Q: What is the target, and how does the starting design sit on it?

A: The target is a phage protein, or possibly one domain of it, with this sequence: MNIIHEHGRYSMVSAGEHQNVIAWYFCIDGHRKFGYGTKECPTLETAIRDYRKGLESDIKHSKERVAYHSERDKMLTQELKELEKDYENV

The starting design is a helical minibinder of 90 residues: SKEEERVKLILKFFQENANLIVALVKGITEEEAVNIGFAGVAFGIEDGLSEEEIIEDIVNSIKVRFSDVDPDKLRALIKSLVKKLKKLLQ

Backbone model:
Amino acid sequence: MNIIHEHGRYSMVSAGEHQNVIAWYFCIDGHRKFGYGTKECPTLETAIRDYRKGLESDIKHSKERVAYHSERDKMLTQELKELEKDYENV
Amino acid sequence: SKEEERVKLILKFFQENANLIVALVKGITEEEAVNIGFAGVAFGIEDGLSEEEIIEDIVNSIKVRFSDVDPDKLRALIKSLVKKLKKLLQ
């Protein structure tokens, strides 16, 4: 793999000189985070912006799942309380 | 060689199955789906990545540009494809 762009911890590297398949990887500290299947290598600025957007989307999705499970937990807890209350009166 | 046959199988697999990715991911081209999938598996194996690391690399590579895709559905699809491919490579 060849480094195409580099600034600090961040780089774009070429991947796929075999089979005429070209991919470009965004790396942090030399570790691949995600790739592009585009014809041209993105700029480092573009890749950082895309990474940020991806992180923001992941955080949003994670928060939505937490909210769903939190509400489900409350509903199940209430159902258990009603069951225990009914058993006590029987 | 055995390695060359494996690389050919990986490429053929994504060429045959990229339509599933295109159907799920609005705006991705078949060429991009093939490039991302092939590169993720072929170079991931070369670099000694685990199955889970390869799946996550491909998922991240798609969702950073196609953020409207449901990440749980995307991960399930990519996992299914990688597991099917693993059987073919045995």
């Amino acid at each position: 793999m060849n480094i195409i762009h580099e600034h600090g911890r961040y780089s774009m590297v070429s991947a796929g000189e075999h089979q005429n398949v070209i991919a470009w990887y965004f790396c942090i500290d030399g570790h691949r985070k995600f790739g592009y299947g585009t014809k041209e290598c993105p700029t480092l600025e573009t890749a950082i912006r895309d990474y940020r957007k991806g992180l923001e989307s992941d955080i949003k999705h994670s928060k939505e799942r937490v909210a769903y499970h939190s509400e489900r937990d409350k509903m199940l807890t209430q159902e258990l309380k009603e069951l225990e209350k009914d058993y006590e009166n029987v | 060689s055995k390695e060359e046959e494996r690389v050919k199988l990986i490429l053929k697999f994504f060429q045959e199955n990229a339509n599933l990715i295109v159907a799920l991911v609005k705006g991705i081209t078949e060429e991009e789906a093939v490039n991302i999938g092939f590169a993720g598996v072929a170079f991931g194996i070369e670099d000694g990545l685990s199955e889970e690391e390869i799946i996550e690399d491909i998922v991240n590579s798609i969702k950073v540009r196609f953020s409207d895709v449901d990440p749980d559905k995307l991960r399930a699809l990519i996992k299914s494809l990688v597991k099917k491919l693993k059987k073919l490579l045995q």

Every structure and outcome here is computed, with a prediction rather than an experiment deciding how each variant fares.

The binder's second helix lies across the target's strands, with Phe38 against target Val21, Phe43 against target Ala15, Gly16 and His18, and Asp47 in a salt bridge with target Arg32. On the third helix, Asp57 hydrogen-bonds to target Tyr25, Val64 meets target Phe34 and Asp50, and Lys63 pairs with target Asp58. The fourth helix reaches His61 on a target helix.

Q: What does D47Y + K63M do to the binder?

A: It scores below the starting design. Both edits remove a salt bridge: Tyr47 gives up target Arg32 and leans on target Met1, while Met63 gives up target Asp58 and only grazes target Ser57. Binder Asp57 also loses its hydrogen bond. A new contact between binder Leu11 and target Gln19 apparently cannot make up for the lost charge pairs, though neither edit is tested alone.

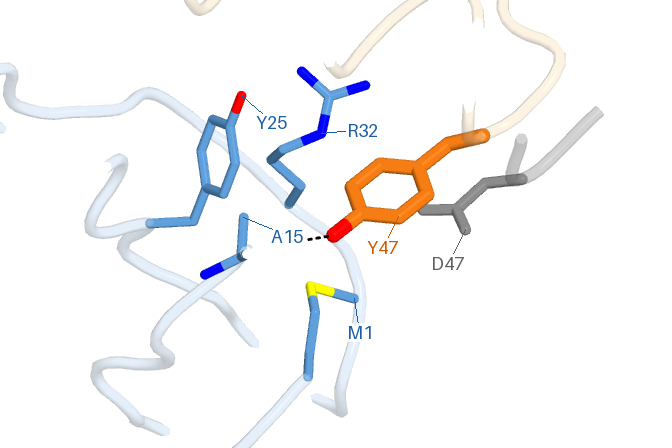
D47Y near target Met1, Tyr25 and Arg32, with the old side chain in gray, the new one in orange and target residues in blue. These views use one predicted model apiece and draw its polar contacts as dashes; the discussion ignores those that don't recur across predictions.

Q: And E31R + E32K?

A: Predicted affinity decreases sharply, and the binder can no longer be placed reliably. These second-helix glutamates only brush the target, Glu31 at Lys39 and Glu32 at Gly37 and Thr38. Turning both positive near a target lysine may be unfavorable, but such faint contacts do not explain so large a drop.

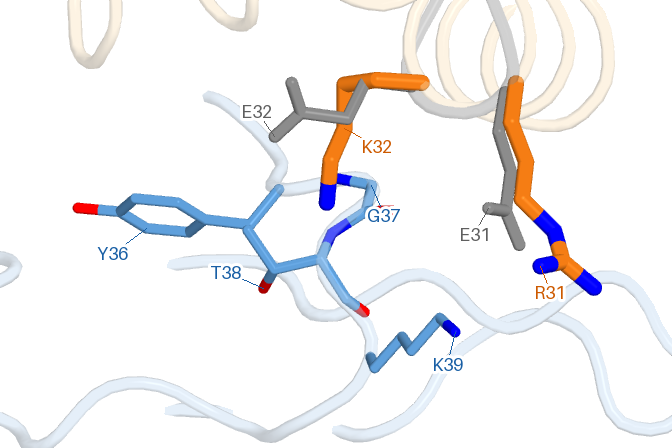
E31R + E32K laid onto the earlier design's pose, near target Tyr36, Gly37, Thr38 and Lys39.

Q: How does S61K + D70Y + D72T fare?

A: It scores far below the starting design, again with no dependable pose. Binder Ser61 had hydrogen-bonded to the backbone of target Gly35, a close approach that may leave no room for lysine. Binder Asp72 had bonded to target His61 and paired with target Arg65, and threonine lacks its charge. Binder Asp70, in a loop, had no lasting contact. The blame cannot be divided among them.

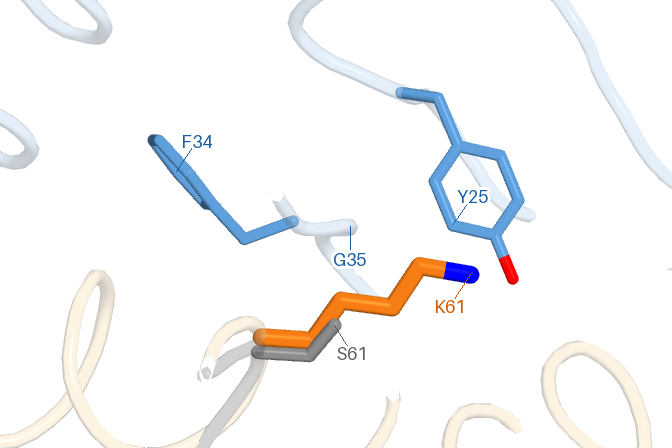
S61K laid onto the earlier design's pose, near target Tyr25, Phe34 and Gly35.

Q: What about E31D + F38V + S80A?

A: The prediction is essentially unchanged, so the starting design remains the working design. Val38 still meets target Val21, suggesting that a smaller hydrophobic side chain can serve there. Asp31 loses a faint touch on target Lys39, and binder position 80 stays clear of the target.

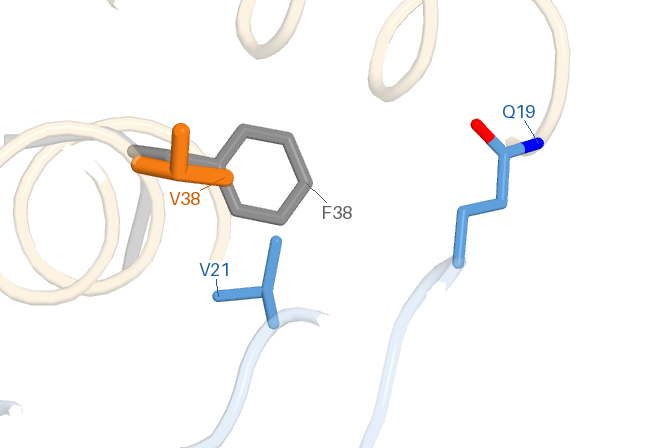
F38V beside target Gln19 and Val21.

Q: What happens with D57F?

A: Predicted affinity increases, and this variant becomes the working design. The third-helix aspartate offered a hydrogen bond to target Tyr25. Phenylalanine instead lies against target Tyr25, Arg32, Phe34 and Gly35, and binder Asp47 settles closer to target Arg32. Aromatic neighbors and a glycine that leaves the strand exposed plausibly suit a flat, nonpolar ring better than a small charged group.

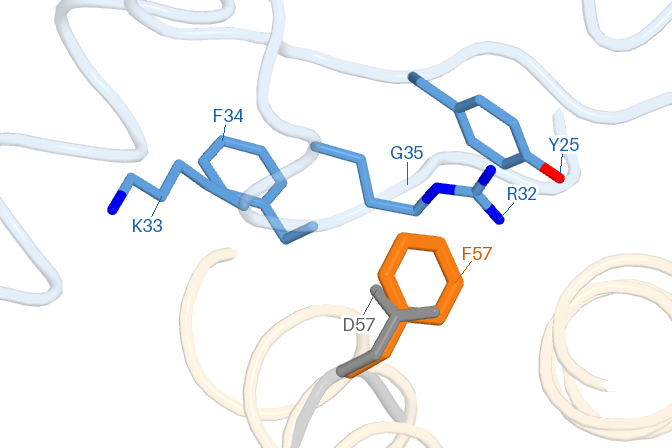
D57F among target Tyr25, Arg32, Lys33, Phe34 and Gly35.

Q: From there, what does F38E + F57I do?

A: It is expected to hurt badly, and no trustworthy pose emerges. Binder Phe38 had rested on target His18 and Val21, so glutamate would bring a charge to a partly hydrophobic spot. Isoleucine at 57 is nonpolar but lacks the broad face that covered target Tyr25 and Phe34. Either edit could be responsible.

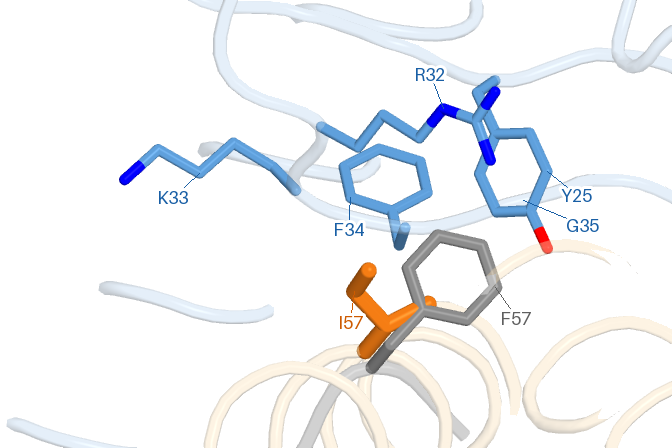
F57I near target Tyr25, Arg32, Lys33, Phe34 and Gly35.

Q: And A42V?

A: It scores about level with the working design and is not kept. Valine reaches from the second helix to target His18, which alanine did not. Binder Glu46 also meets that histidine, binder Phe38 meets target Gln19, and binder Pro71 meets target His61. Added contacts evidently need not improve a prediction.

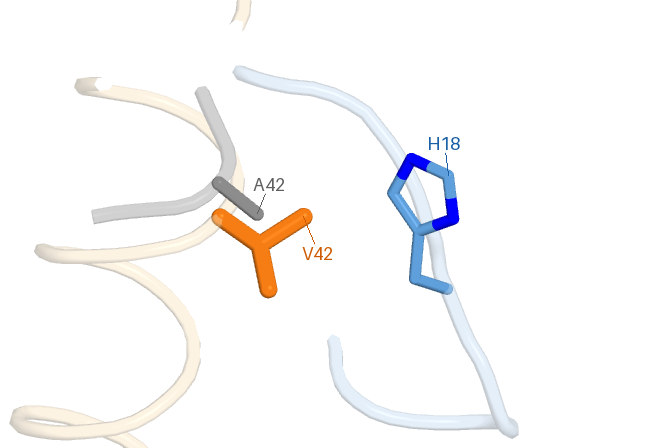
A42V beside target His18.

Q: What does F43M do?

A: The variant scores below the working design. Binder Phe43 covers target Ala15, His18 and Ala23, whereas methionine leaves them for target Tyr25. Binder Val7 also loses target His18, and binder Asp47 its close fit against target Arg32. The small alanines probably form a shallow floor that a rigid ring fills better than a flexible chain.

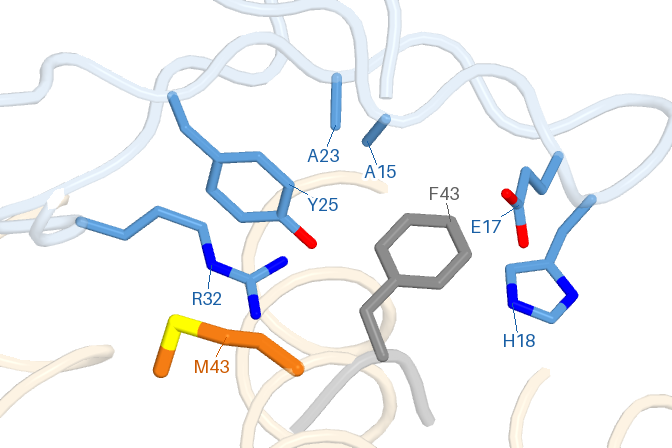
F43M near target Ala15, His18, Ala23 and Tyr25.

Q: And F43I?

A: Here the decrease in predicted affinity is large. Isoleucine likewise abandons target Ala15, His18 and Ala23 for Tyr25. Hydrophobicity alone seems insufficient at this position, and a short, branched side chain may be even less able than methionine to stand in for the ring.

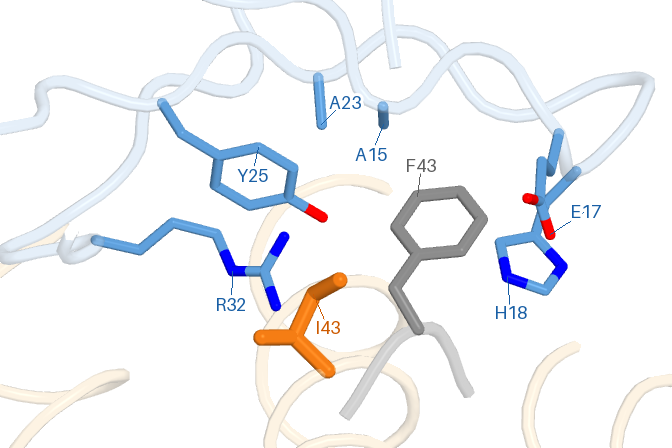
F43I near target Ala15, His18, Ala23 and Tyr25.

Q: How does E32D + A42V + F66H compare?

A: It scores above the working design and takes its place. Val42 again reaches target His18, with binder Glu46 joining it and binder Phe38 meeting target Gln19. The backbone of binder Ser67 gains a hydrogen bond to target Ser57. Neither Asp32 nor the loop residue His66 holds a lasting target contact. Since A42V alone was neutral, the gain presumably involves the other edits or the combination, but the contacts do not settle how.

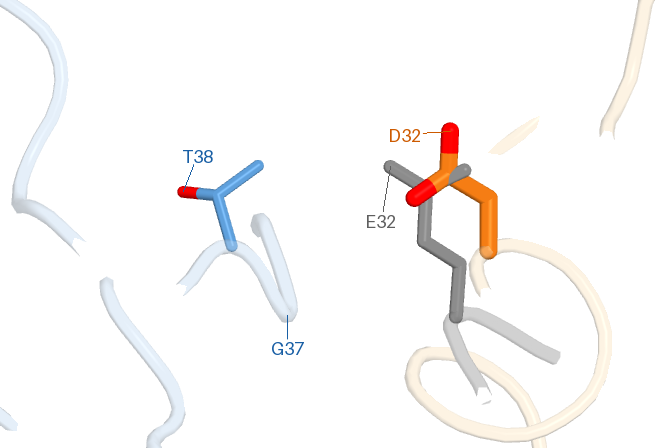
E32D near target Gly37 and Thr38.

Q: What about V64R?

A: It is expected to hurt. Arginine keeps valine's contacts with target Phe34 and Asp50, extends to target Tyr51 and Gly54, and forms a salt bridge with target Asp58. The longer contact list does not explain the decline. Perhaps burying a large charged group between the target's strand and helix costs more than it returns.

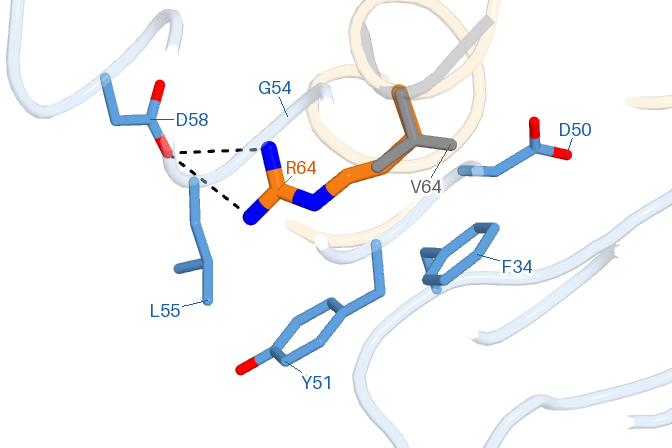
V64R among target Phe34, Asp50, Tyr51, Gly54 and Asp58.

Q: And L49E + R65K?

A: Predicted affinity decreases, and the binder shifts position. Glu49, in a loop, forms a salt bridge with target Arg32, which leucine only skimmed, and the backbone of binder Ala39 and Gly40 also bonds to that arginine. But Lys65 loses the hold that binder Arg65 had on target Tyr36 and Asp50, and the binder's first helix lets go of target His18 and Gln19. The new pose seems to sacrifice more than it gains.

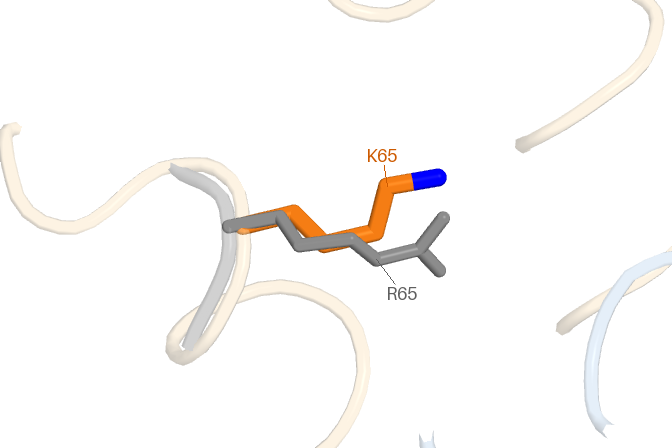
R65K with the old binder laid onto the new pose, where no target residue is close enough to be drawn.

Q: What does E46S + P71N do?

A: This pair scores below the working design. Binder Glu46 had touched and hydrogen-bonded to target His18, and serine appears too short to do either. Asn71 keeps proline's contact with target His61, and binder Asp72 moves against that residue too. The loss at His18 is the more visible cause, although replacing proline could also affect the fourth helix.

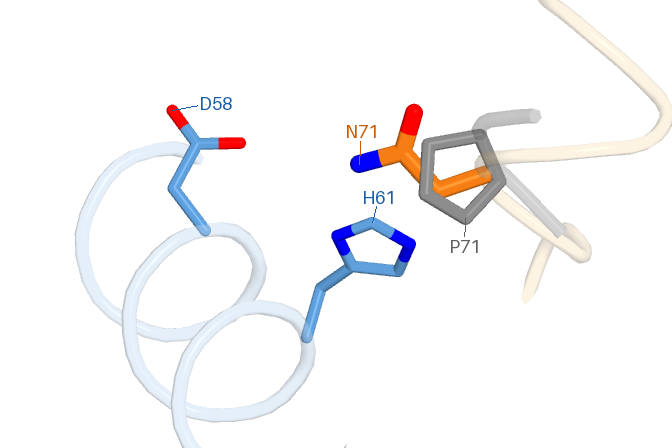
P71N near target Asp58 and His61.

Q: What about F43Q?

A: It is expected to hurt considerably. In the working design, Phe43 spans target Ala15 through His18 as well as Ala23. Glutamine leaves that patch for target Tyr25, while binder Val7 and Lys8 lose target His18 and Gln19. A polar side chain thus ends up where methionine and isoleucine did, supporting the idea that the ring's shape matters.

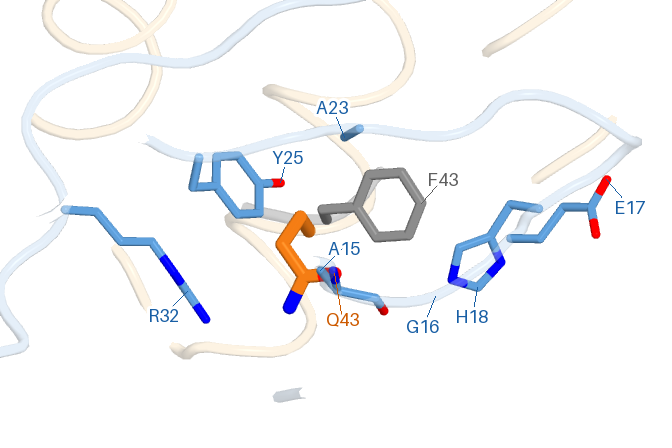
F43Q near target Ala15, Gly16, Glu17, His18, Ala23 and Tyr25.

Q: How does V7A + A39V fare?

A: Predicted affinity increases, making this the working design. Val39 rests on target Ala23, which alanine hardly reached. On the first helix, Ala7 draws back from target His18, and binder Glu4 gains hydrogen bonds to target His18 and to the side chain and backbone of Gln19. Binder Glu46 and Ser61 fit less closely against target His18 and Gly35, respectively. Valine may fill a gap while alanine makes room for Glu4, but neither edit is isolated.

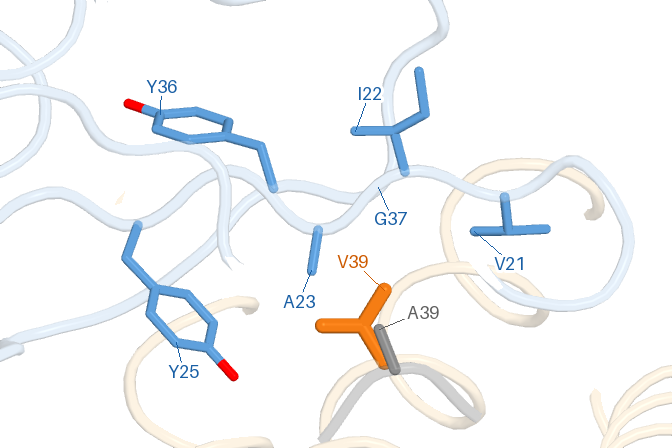
A39V near target Val21, Ala23 and Tyr25.

Q: And F38L + F57Y + R65K?

A: It scores far below the working design. Leu38 keeps target Gln19 and Val21 but loses His18. Tyr57 keeps target Tyr25, Phe34 and Gly35 but loses Arg32. Lys65 leaves target Tyr36 and only grazes Asp50. Binder Glu4 and Lys8 also loosen their hold on target Gln19. Each edit is chemically conservative, yet their small losses may add up.

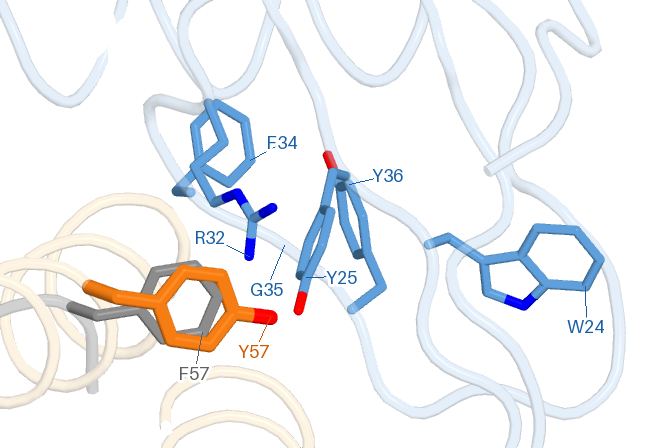
F57Y near target Tyr25, Arg32, Phe34 and Gly35.

Q: What does K8M + F43M do?

A: Predicted affinity decreases steeply. Met8 touches target Gln19 just as lysine did, but Met43 leaves the phenylalanine's patch for target Tyr25 and Arg32. Binder Val39 gains target Tyr25, while binder Glu4 loses its hydrogen bonds to target His18 and Gln19. F43M was unfavorable alone, so it probably contributes, though K8M may add to the loss.

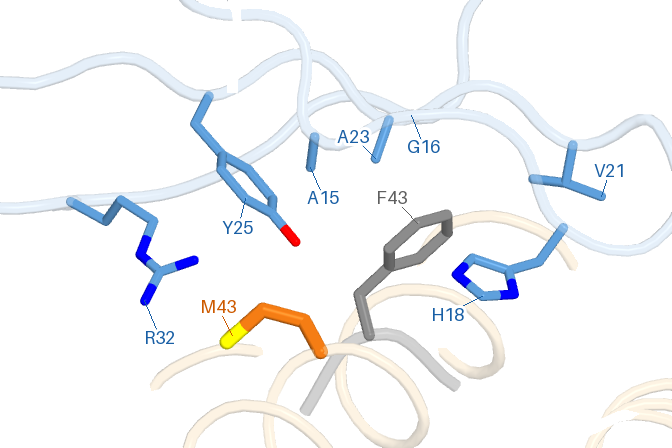
F43M near target Ala15, Gly16, His18, Ala23, Tyr25 and Arg32.

Q: Which design comes out best overall?

A: The one carrying V7A + E32D + A39V + A42V + D57F + F66H, which scores far above the start and has a confidently predicted interface. Its sequence is: SKEEERAKLILKFFQENANLIVALVKGITEEDAVNIGFVGVVFGIEDGLSEEEIIEFIVNSIKVRHSDVDPDKLRALIKSLVKKLKKLLQ

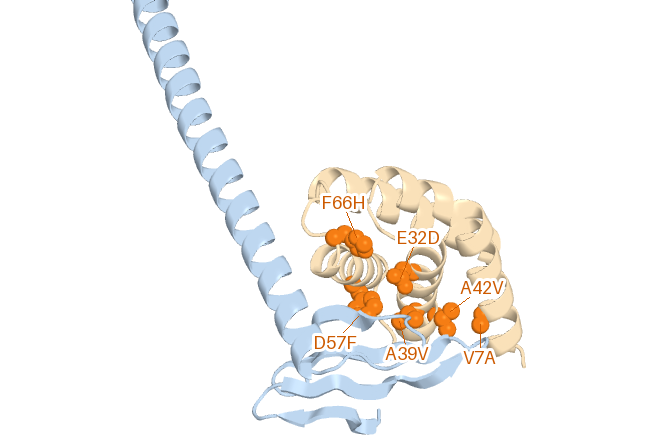
The final complex, with the target in pale blue, the binder in pale orange and side chains that differ from the start as orange spheres.

Q: What does this target want from a binder?

A: The predictions most clearly favor two phenylalanines on the target's strands: binder Phe43 over target Ala15 through His18 and Ala23, and binder Phe57 over target Tyr25, Arg32, Phe34 and Gly35. Around them, they favor a hydrophobic residue at binder position 38 against target Val21, and compact valine at 64 against target Phe34. Valines at 39 and 42 and alanine at 7 belong to favored combinations, without individual proof of benefit.

The polar contacts are less certain, because the evidence comes from combined edits. It favors keeping binder Glu4 and Glu46 near target His18, Asp47 opposite target Arg32, Lys63 opposite target Asp58, a small Ser61 at target Gly35, Arg65 on target Tyr36, and Asp72 at target His61.

The predictions argue against methionine, isoleucine or glutamine at binder position 43, arginine at 64, and making 31 and 32 both positive. They also caution against adding a salt bridge at the expense of a snug existing fit.